Engineer: The target is a phage protein from Bequatrovirus: MISKKDFKRFNDAFDAAFDDLVTAIKSIENKPFQFPLHELTGEEGSEGVVVTCRVTYYDLEAFIAEVGFRDPLNDNMIDRRYITFNEIAEKGEW

The starting binder is: SLSLKERIDRVLSTVILFVLDASDKDGDEAAEVLVKRALTKKGAEPTDEDAREVVEIFKKAKAAGSLKLAKDGFVDFLLRRHARR

Predicted complex (target, then binder):
């Protein structure tokens, strides 16, 4: 059985870290960033193509975001894909 | 100031390390309580099966000596849980 003290220690540490992450995700919501098209669509000819993305939705349970972009290889149609927060952090450029 | 990557890593490491510590000190049921707390969101309650699976992911990663395996396994679990909705 976990003690009340240890549960509080966890809650405090988790809430601090999680709230900090939420703040970071909110700070980039609807801000343009550059992202590789191939990572979004995988379509032929997309390697080396970079598109402007914006986070339009995020899910804090799965650590994923929905990003919107115009696809230059598909008549500049607006499209949306889910990518992980980690992919945004590793491959996104502001 | 922490990068987005570092903030993600801190959330994951916090859950992993506290859960494993609880498992070592107070057993797997205590660890499952912490997992359930970490998974609790509006609308959907985590199941006992979800909590047991996460504890097993972390224990297997600890046996392999790999925090990275624990982080990757937890992220994969979260994606699989999300896909079941």
């Amino acid at each position: 059985m976990i003690s009340k003290k240890d549960f509080k220690r966890f809650n405090d540490a988790f809430d601090a870290a999680f709230d900090d992450l939420v703040t970071a995700i909110k700070s980039i919501e609807n801000k343009p960033f550059q992202f590789p098209l191939h990572e979004l669509t995988g379509e032929e000819g997309s390697e080396g193509v970079v598109v402007t993305c914006r986070v339009t939705y995020y899910d804090l349970e799965a650590f994923i975001a929905e990003v919107g972009f115009r696809d230059p290889l598909n008549d500049n149609m607006i499209d949306r894909r889910y990518i992980t927060f980690n992919e945004i952090a590793e491959k996104g450029e502001w | 100031s922490l990068s987005l990557k570092e903030r993600i890593d801190r959330v994951l490491s916090t859950v992993i390390l506290f859960v494993l510590d609880a498992s070592d000190k107070d057993g797997d049921e205590a660890a499952e309580v912490l997992v359930k707390r970490a998974l609790t969101k509006k609308g959907a309650e985590p199941t006992d099966e979800d909590a047991r699976e996460v504890v097993e992911i972390f224990k297997k990663a600890k046996a392999a000596g790999s925090l990275k395996l624990a982080k990757d396994g937890f992220v994969d679990f979260l994606l699989r849980r999300h896909a079941r909705r």

Analyst: All structures and binding changes here are computed predictions, not measurements.

Engineer: The first step is Asp26→Tyr + Arg81→Tyr. Binder Asp26 touches target Met1 near the like-charged Asp6, and Arg81 forms a salt bridge with target Glu61. Is predicted binding diminished?

Analyst: Yes, diminished. Tyr26 hydrogen-bonds to target Ser3 and Asp6, but Tyr81 finds no steady partner. Losing the bridge and some packing elsewhere may outweigh the gain.

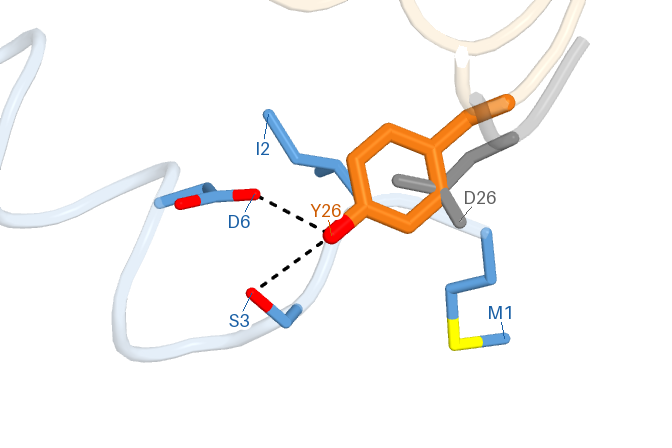
Asp26→Tyr beside target Met1, Ile2, Ser3 and Asp6, with the old side chain gray, the new one orange and target residues blue. Each close-up shows one of several predicted models, with close polar atoms joined by dashes; the description keeps to bonds found in a majority of the models.

Engineer: In Leu4→Ile + Ala22→Gln, Leu4 rests on target Ala89, while Ala22 has no lasting contact. Is the variant modelled as stronger or weaker than the starting binder?

Analyst: Weaker. Ile4 adds target Ile25 and Gln22 reaches target Ile2, so the contacts don't explain the decline.

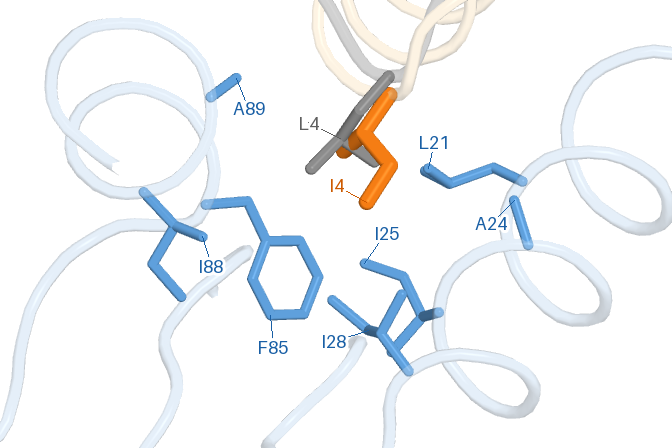
Leu4→Ile near target Ile25, Phe85 and Ala89.

Engineer: Leu4→Glu + Asp26→Thr + Leu78→Met replaces residues touching target Ala89, Met1 and Ala62, respectively. Is it predicted to be an improvement?

Analyst: No, a large setback, with no reliable bound arrangement. A charge at binder position 4 may suit the nearby hydrophobic surface poorly, though that swap isn't isolated.

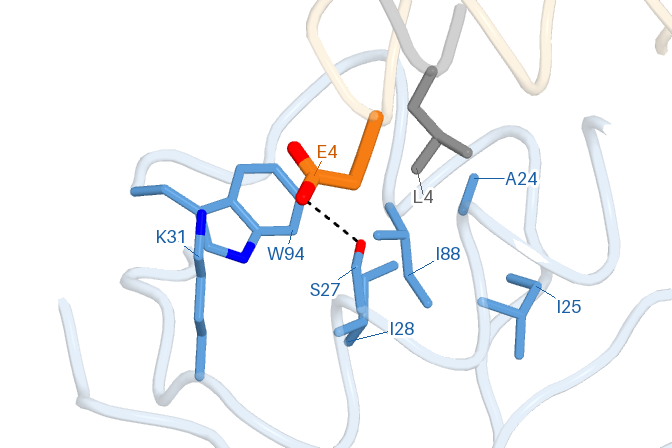
Leu4→Glu near target Ile25, Ile28 and Ile88.

Engineer: Take Arg10→Gln + Val11→Trp. Arg10 pairs with target Asp20, and Val11 sits among target Ala17, Phe18, Leu21 and Phe63. Does computed binding drop?

Analyst: Yes, it drops. Trp11 adds target Phe14, but Gln10 loses the salt bridge and binder Arg7 loses its hydrogen bond to Asp20's backbone. Either those losses or the bulky ring could be responsible.

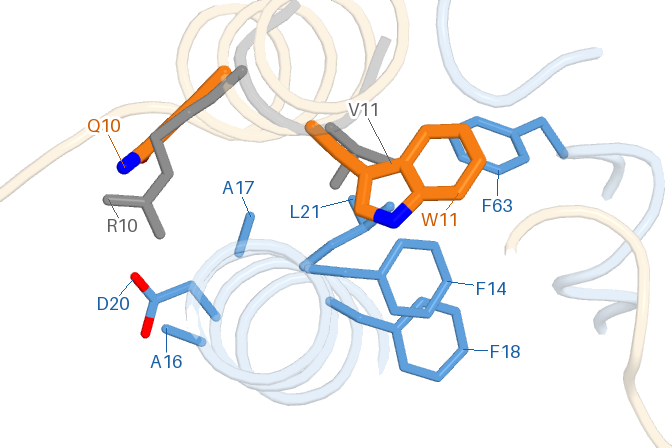
Arg10→Gln + Val11→Trp against target Phe14, Ala17, Asp20 and Leu21.

Engineer: With Lys41→Phe + Arg81→Met, the old lysine lies on target Phe18 and the arginine pairs with target Glu61. Should we expect a stronger binder or a weaker one?

Analyst: A weaker one. Phe41 touches both target residues, but Met81 holds neither. The lost charge pair is a plausible cost.

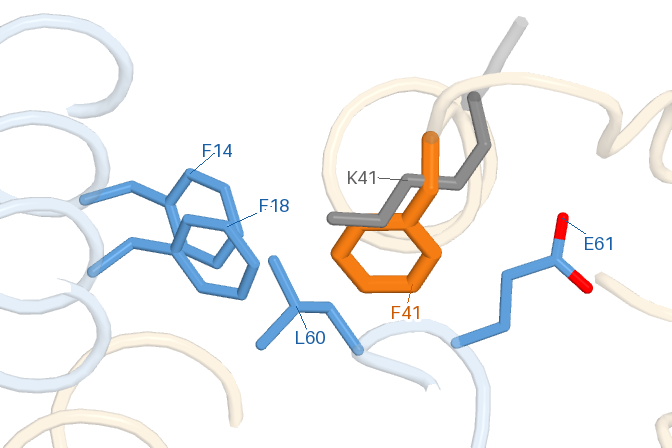
Lys41→Phe near target Phe14, Phe18 and Glu61.

Engineer: Val11→Ser + Leu78→Lys changes the valine beside target Phe18 and Leu21 and the leucine on target Ala62. Does the prediction improve?

Analyst: No, it is far worse, and the binder sits differently. Ser11 meets target Asp20 and Leu21, while Lys78 forms a salt bridge with target Asp59. These polar replacements probably cannot sustain the original hydrophobic packing.

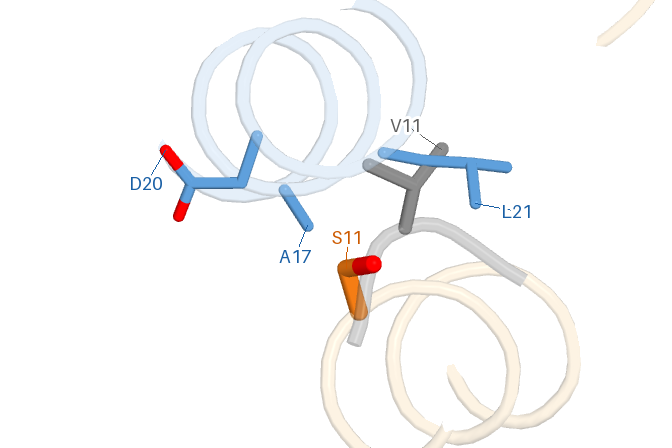
Val11→Ser near target Ala17, Asp20 and Leu21, with the old binder laid onto the new pose.

Engineer: In Lys5→Leu + Arg7→Asn + Ala38→Tyr, Lys5 touches target Glu90, Arg7 grips target Asp20 by charge and a backbone hydrogen bond, and Ala38 meets target Phe14. Is modelled binding reduced?

Analyst: Yes, reduced. Leu5 adds packing and Tyr38 stays on Phe14, but Asn7 makes neither polar link. Binder Val11 also leaves target Phe18 and Phe63, so the cost may be shared.

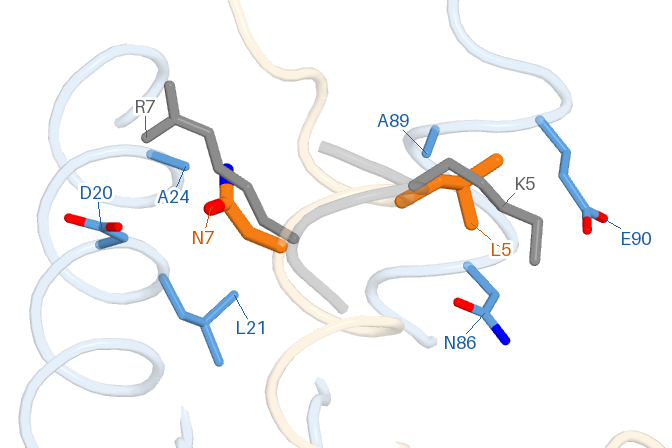
Lys5→Leu + Arg7→Asn near target Asp20, Leu21, Ala89 and Glu90.

Engineer: Leu4→Phe + Val33→Thr alters the contacts with target Ala89 and Phe7, respectively. Is it predicted to be stronger or weaker?

Analyst: Neither; it is about equivalent, so the starting binder stays. Phe4 spreads across target Leu21, Ile25, Ile28, Phe85 and Ile88, and Thr33 keeps Phe7. The extra packing might be offset by threonine's polarity or by binder Arg7 losing its hydrogen bond.

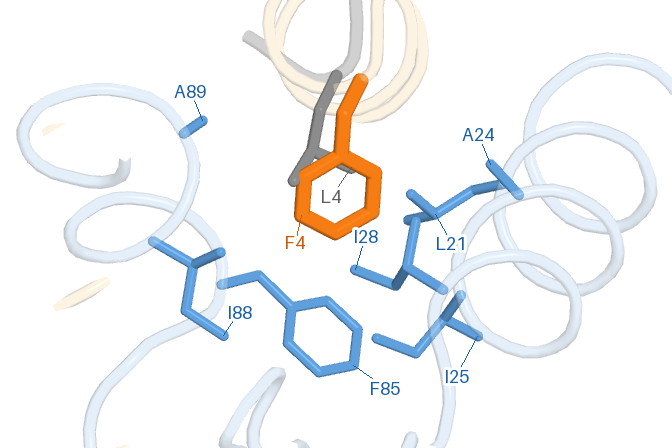
Leu4→Phe among target Leu21, Ile25, Ile28, Phe85 and Ile88.

Engineer: What about Leu4→Lys + Lys41→Phe, where the old residues touch target Ala89 and Phe18? Is an improvement expected?

Analyst: No, a large decline. Lys4 lies against target Ile28 and Trp94, and Phe41 against target Phe18, Leu60 and Glu61. Phe41 also appears in a milder loss, which casts suspicion on the charge at position 4.

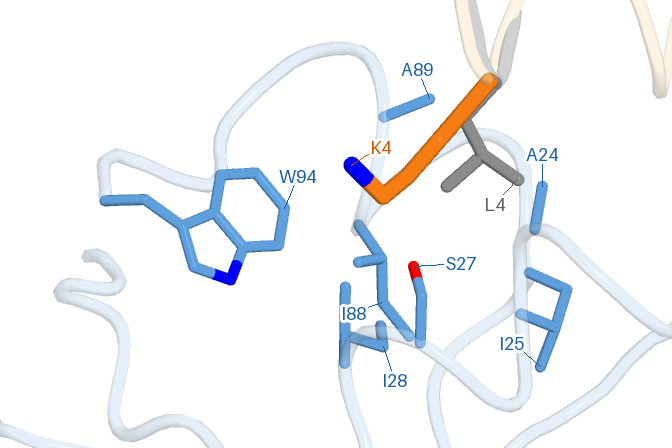
Leu4→Lys near target Ile28, Ala89 and Trp94.

Engineer: In Leu12→Phe + Val33→Leu + Lys71→Ala, Leu12 touches target Phe63, Val33 touches target Phe7, and Lys71 has no steady target partner. Is predicted binding diminished?

Analyst: No, it is enhanced, and this becomes the best design so far. Phe12 and Leu33 keep the same partners, while Ala71 stays off the interface. Binder Ile8 gains target Leu21, and binder Leu78 gains target Phe63. Larger hydrophobic side chains may fit the aromatic rings more snugly, but no single swap can be credited.

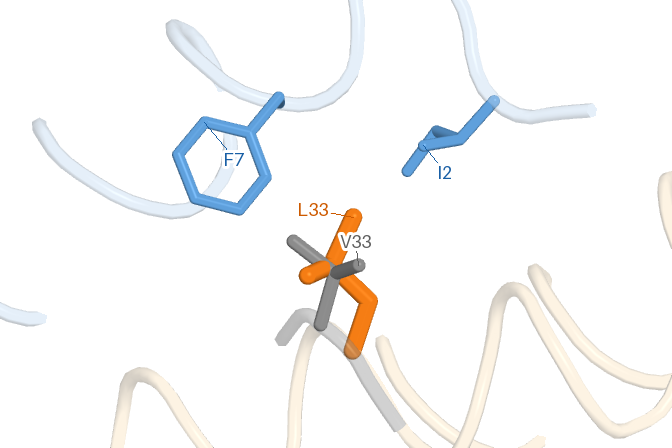
Val33→Leu beside target Ile2 and Phe7.

Engineer: On that design comes Lys5→Arg + Val11→Ala + Leu33→Val. Lys5 grazes target Ala89 and Glu90, Val11 meets target Ala17, Leu21 and Phe63, and Leu33 meets target Phe7. Is it modelled as stronger or weaker?

Analyst: Much weaker, and the binder cannot be placed with confidence. Trimming two hydrophobic side chains probably leaves gaps. Serine, also small, features in the earlier large loss at position 11.

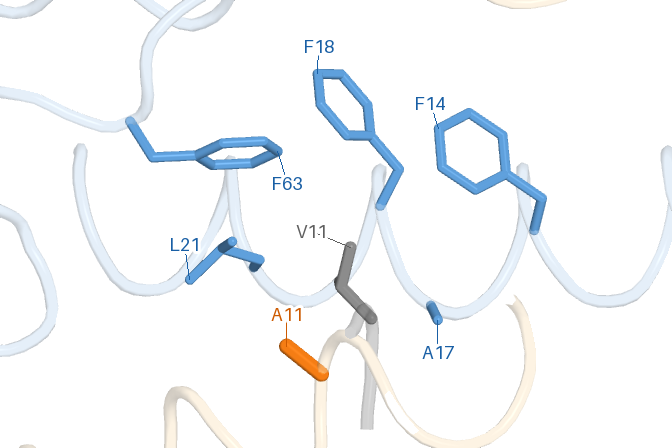
Val11→Ala near target Ala17, Leu21 and Phe63, with the variant laid onto the earlier design's pose.

Engineer: Lys5→Leu + Arg37→Tyr changes that same lysine and an arginine that lies on target Phe7 and Phe10, hydrogen-bonds to target Asn11 and pairs with target Asp15. Does the prediction beat the best design so far?

Analyst: No, it is roughly equal, and neither swap is kept. Leu5 settles on target Ala89. Tyr37 retains the aromatic neighbours, adds target Phe14 and hydrogen-bonds to Asp15, perhaps compensating for the lost salt bridge.

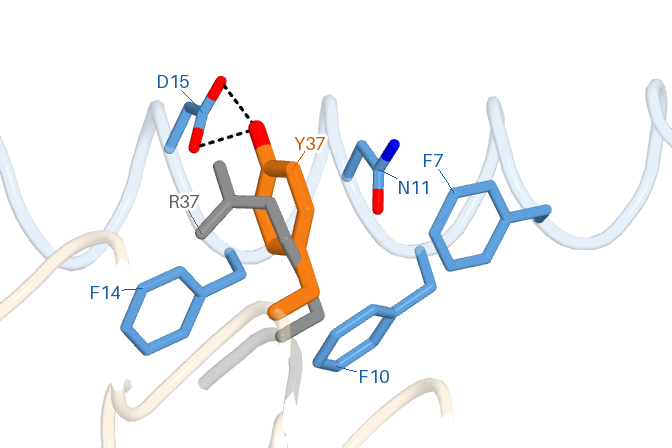
Arg37→Tyr against target Phe7, Phe10, Asn11, Phe14 and Asp15.

Engineer: Consider Leu4→Phe + Lys5→Trp + Arg7→Tyr. Leu4 and Lys5 sit by target Ala89, and Arg7 runs along target Asp20, Leu21 and Ala24. Does computed binding suffer?

Analyst: Yes, greatly, and no trustworthy pose emerges. Phe4 is tolerated in an earlier step, so the other swaps, or three large rings crowded together, are likelier causes.

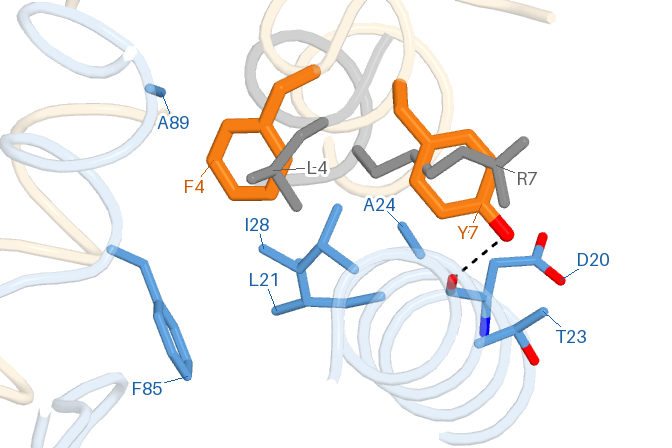
Leu4→Phe + Arg7→Tyr near target Asp20, Leu21, Ala24 and Ala89.

Engineer: In Val15→Leu + Lys42→Met, Val15 touches target Phe14, while Lys42 only brushes target Glu61. Is this predicted to be a stronger binder or a weaker one?

Analyst: A stronger binder, and both swaps carry forward. Leu15 spans target Phe10 and Phe14, and Met42 nestles against target Phe14, Phe18, Glu61 and Phe63. Together, the longer leucine and the flexible, uncharged methionine probably bury more of this aromatic surface.

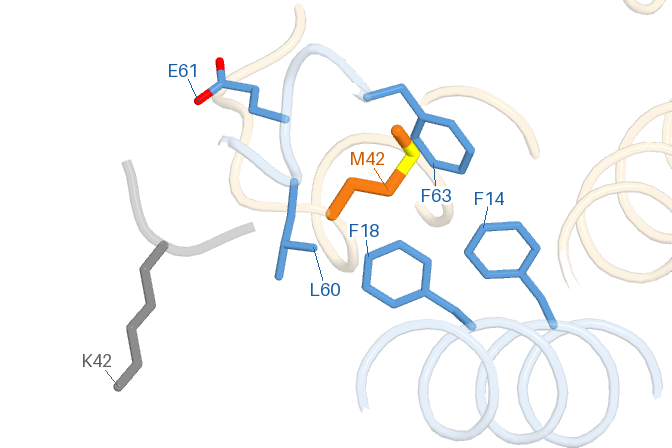
Lys42→Met near target Phe14, Phe18, Glu61 and Phe63, with the old binder laid onto the new pose.

Engineer: Arg10→Lys + Leu78→Ala + Arg81→Ser replaces the arginines paired with target Asp20 and Glu61, and the leucine on target Ala62 and Phe63. Is an improvement predicted?

Analyst: No, a setback. Both salt bridges go, even though Lys10 remains positive, and Ala78 reaches only Ala62. The shorter side chains seem to fall short of their partners.

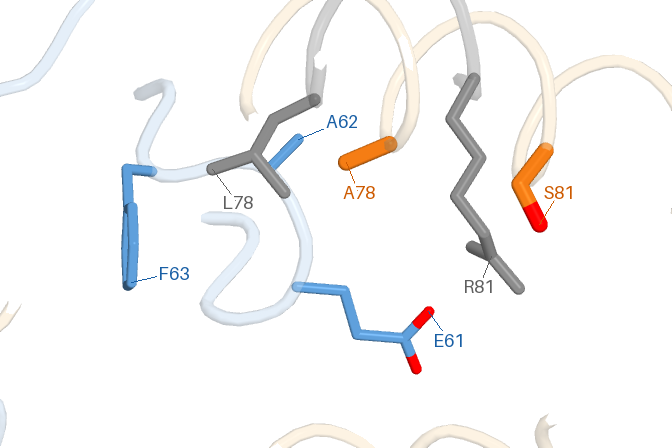
Leu78→Ala + Arg81→Ser beside target Glu61, Ala62 and Phe63.

Engineer: In Arg7→Ala + Phe12→Leu + Ala70→Gly, Arg7 holds target Asp20, Phe12 touches target Phe63, and Ala70 has no stable target contact. Is modelled binding diminished?

Analyst: No, it is about the same, and the swaps are not kept. Ala7 retains only target Leu21, and Leu12 merely skims Phe63. New packing of binder Leu2 on target Asp20 and binder Leu4 on target Ile88 may compensate, and Arg7's polar links appear dispensable here.

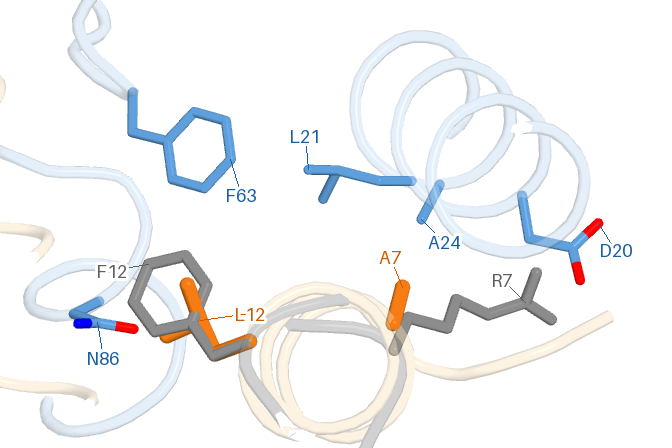
Arg7→Ala + Phe12→Leu near target Asp20, Leu21 and Phe63.

Engineer: Which design is best overall?

Analyst: The one carrying Leu12→Phe + Val15→Leu + Val33→Leu + Lys42→Met + Lys71→Ala. It is predicted to bind far better than the start, with a confidently modelled interface.

Its sequence is: SLSLKERIDRVFSTLILFVLDASDKDGDEAAELLVKRALTKMGAEPTDEDAREVVEIFKKAKAAGSLKLAADGFVDFLLRRHARR

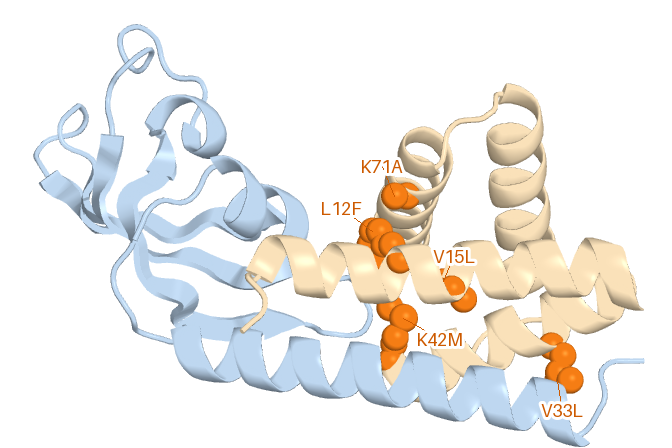
The final complex, with the target pale blue, the binder pale orange and side chains that differ from the start as orange spheres.

Engineer: What does this target want from a binder?

Analyst: The predictions favor hydrophobic cover over target Phe7, Phe10, Phe14, Phe18, Leu21 and Phe63. Binder Ile8, Val11, Phe12, Leu15, Phe18, Leu33, Leu34, Met42 and Leu78 supply it. Fit seems to matter more than bulk, since variants with alanine, serine or tryptophan at position 11 all trail valine.

Around that core, they favor arginines at binder positions 10 and 81, facing target Asp20 and Glu61. Position 37 accepts arginine or tyrosine, both able to pack while making a polar link, and position 7 can tolerate alanine.

They argue against a charge at binder position 4, shrinking or polarizing the core, and clustering large rings at positions 4, 5 and 7. Because the swaps come in groups, each preference for a single position remains an inference.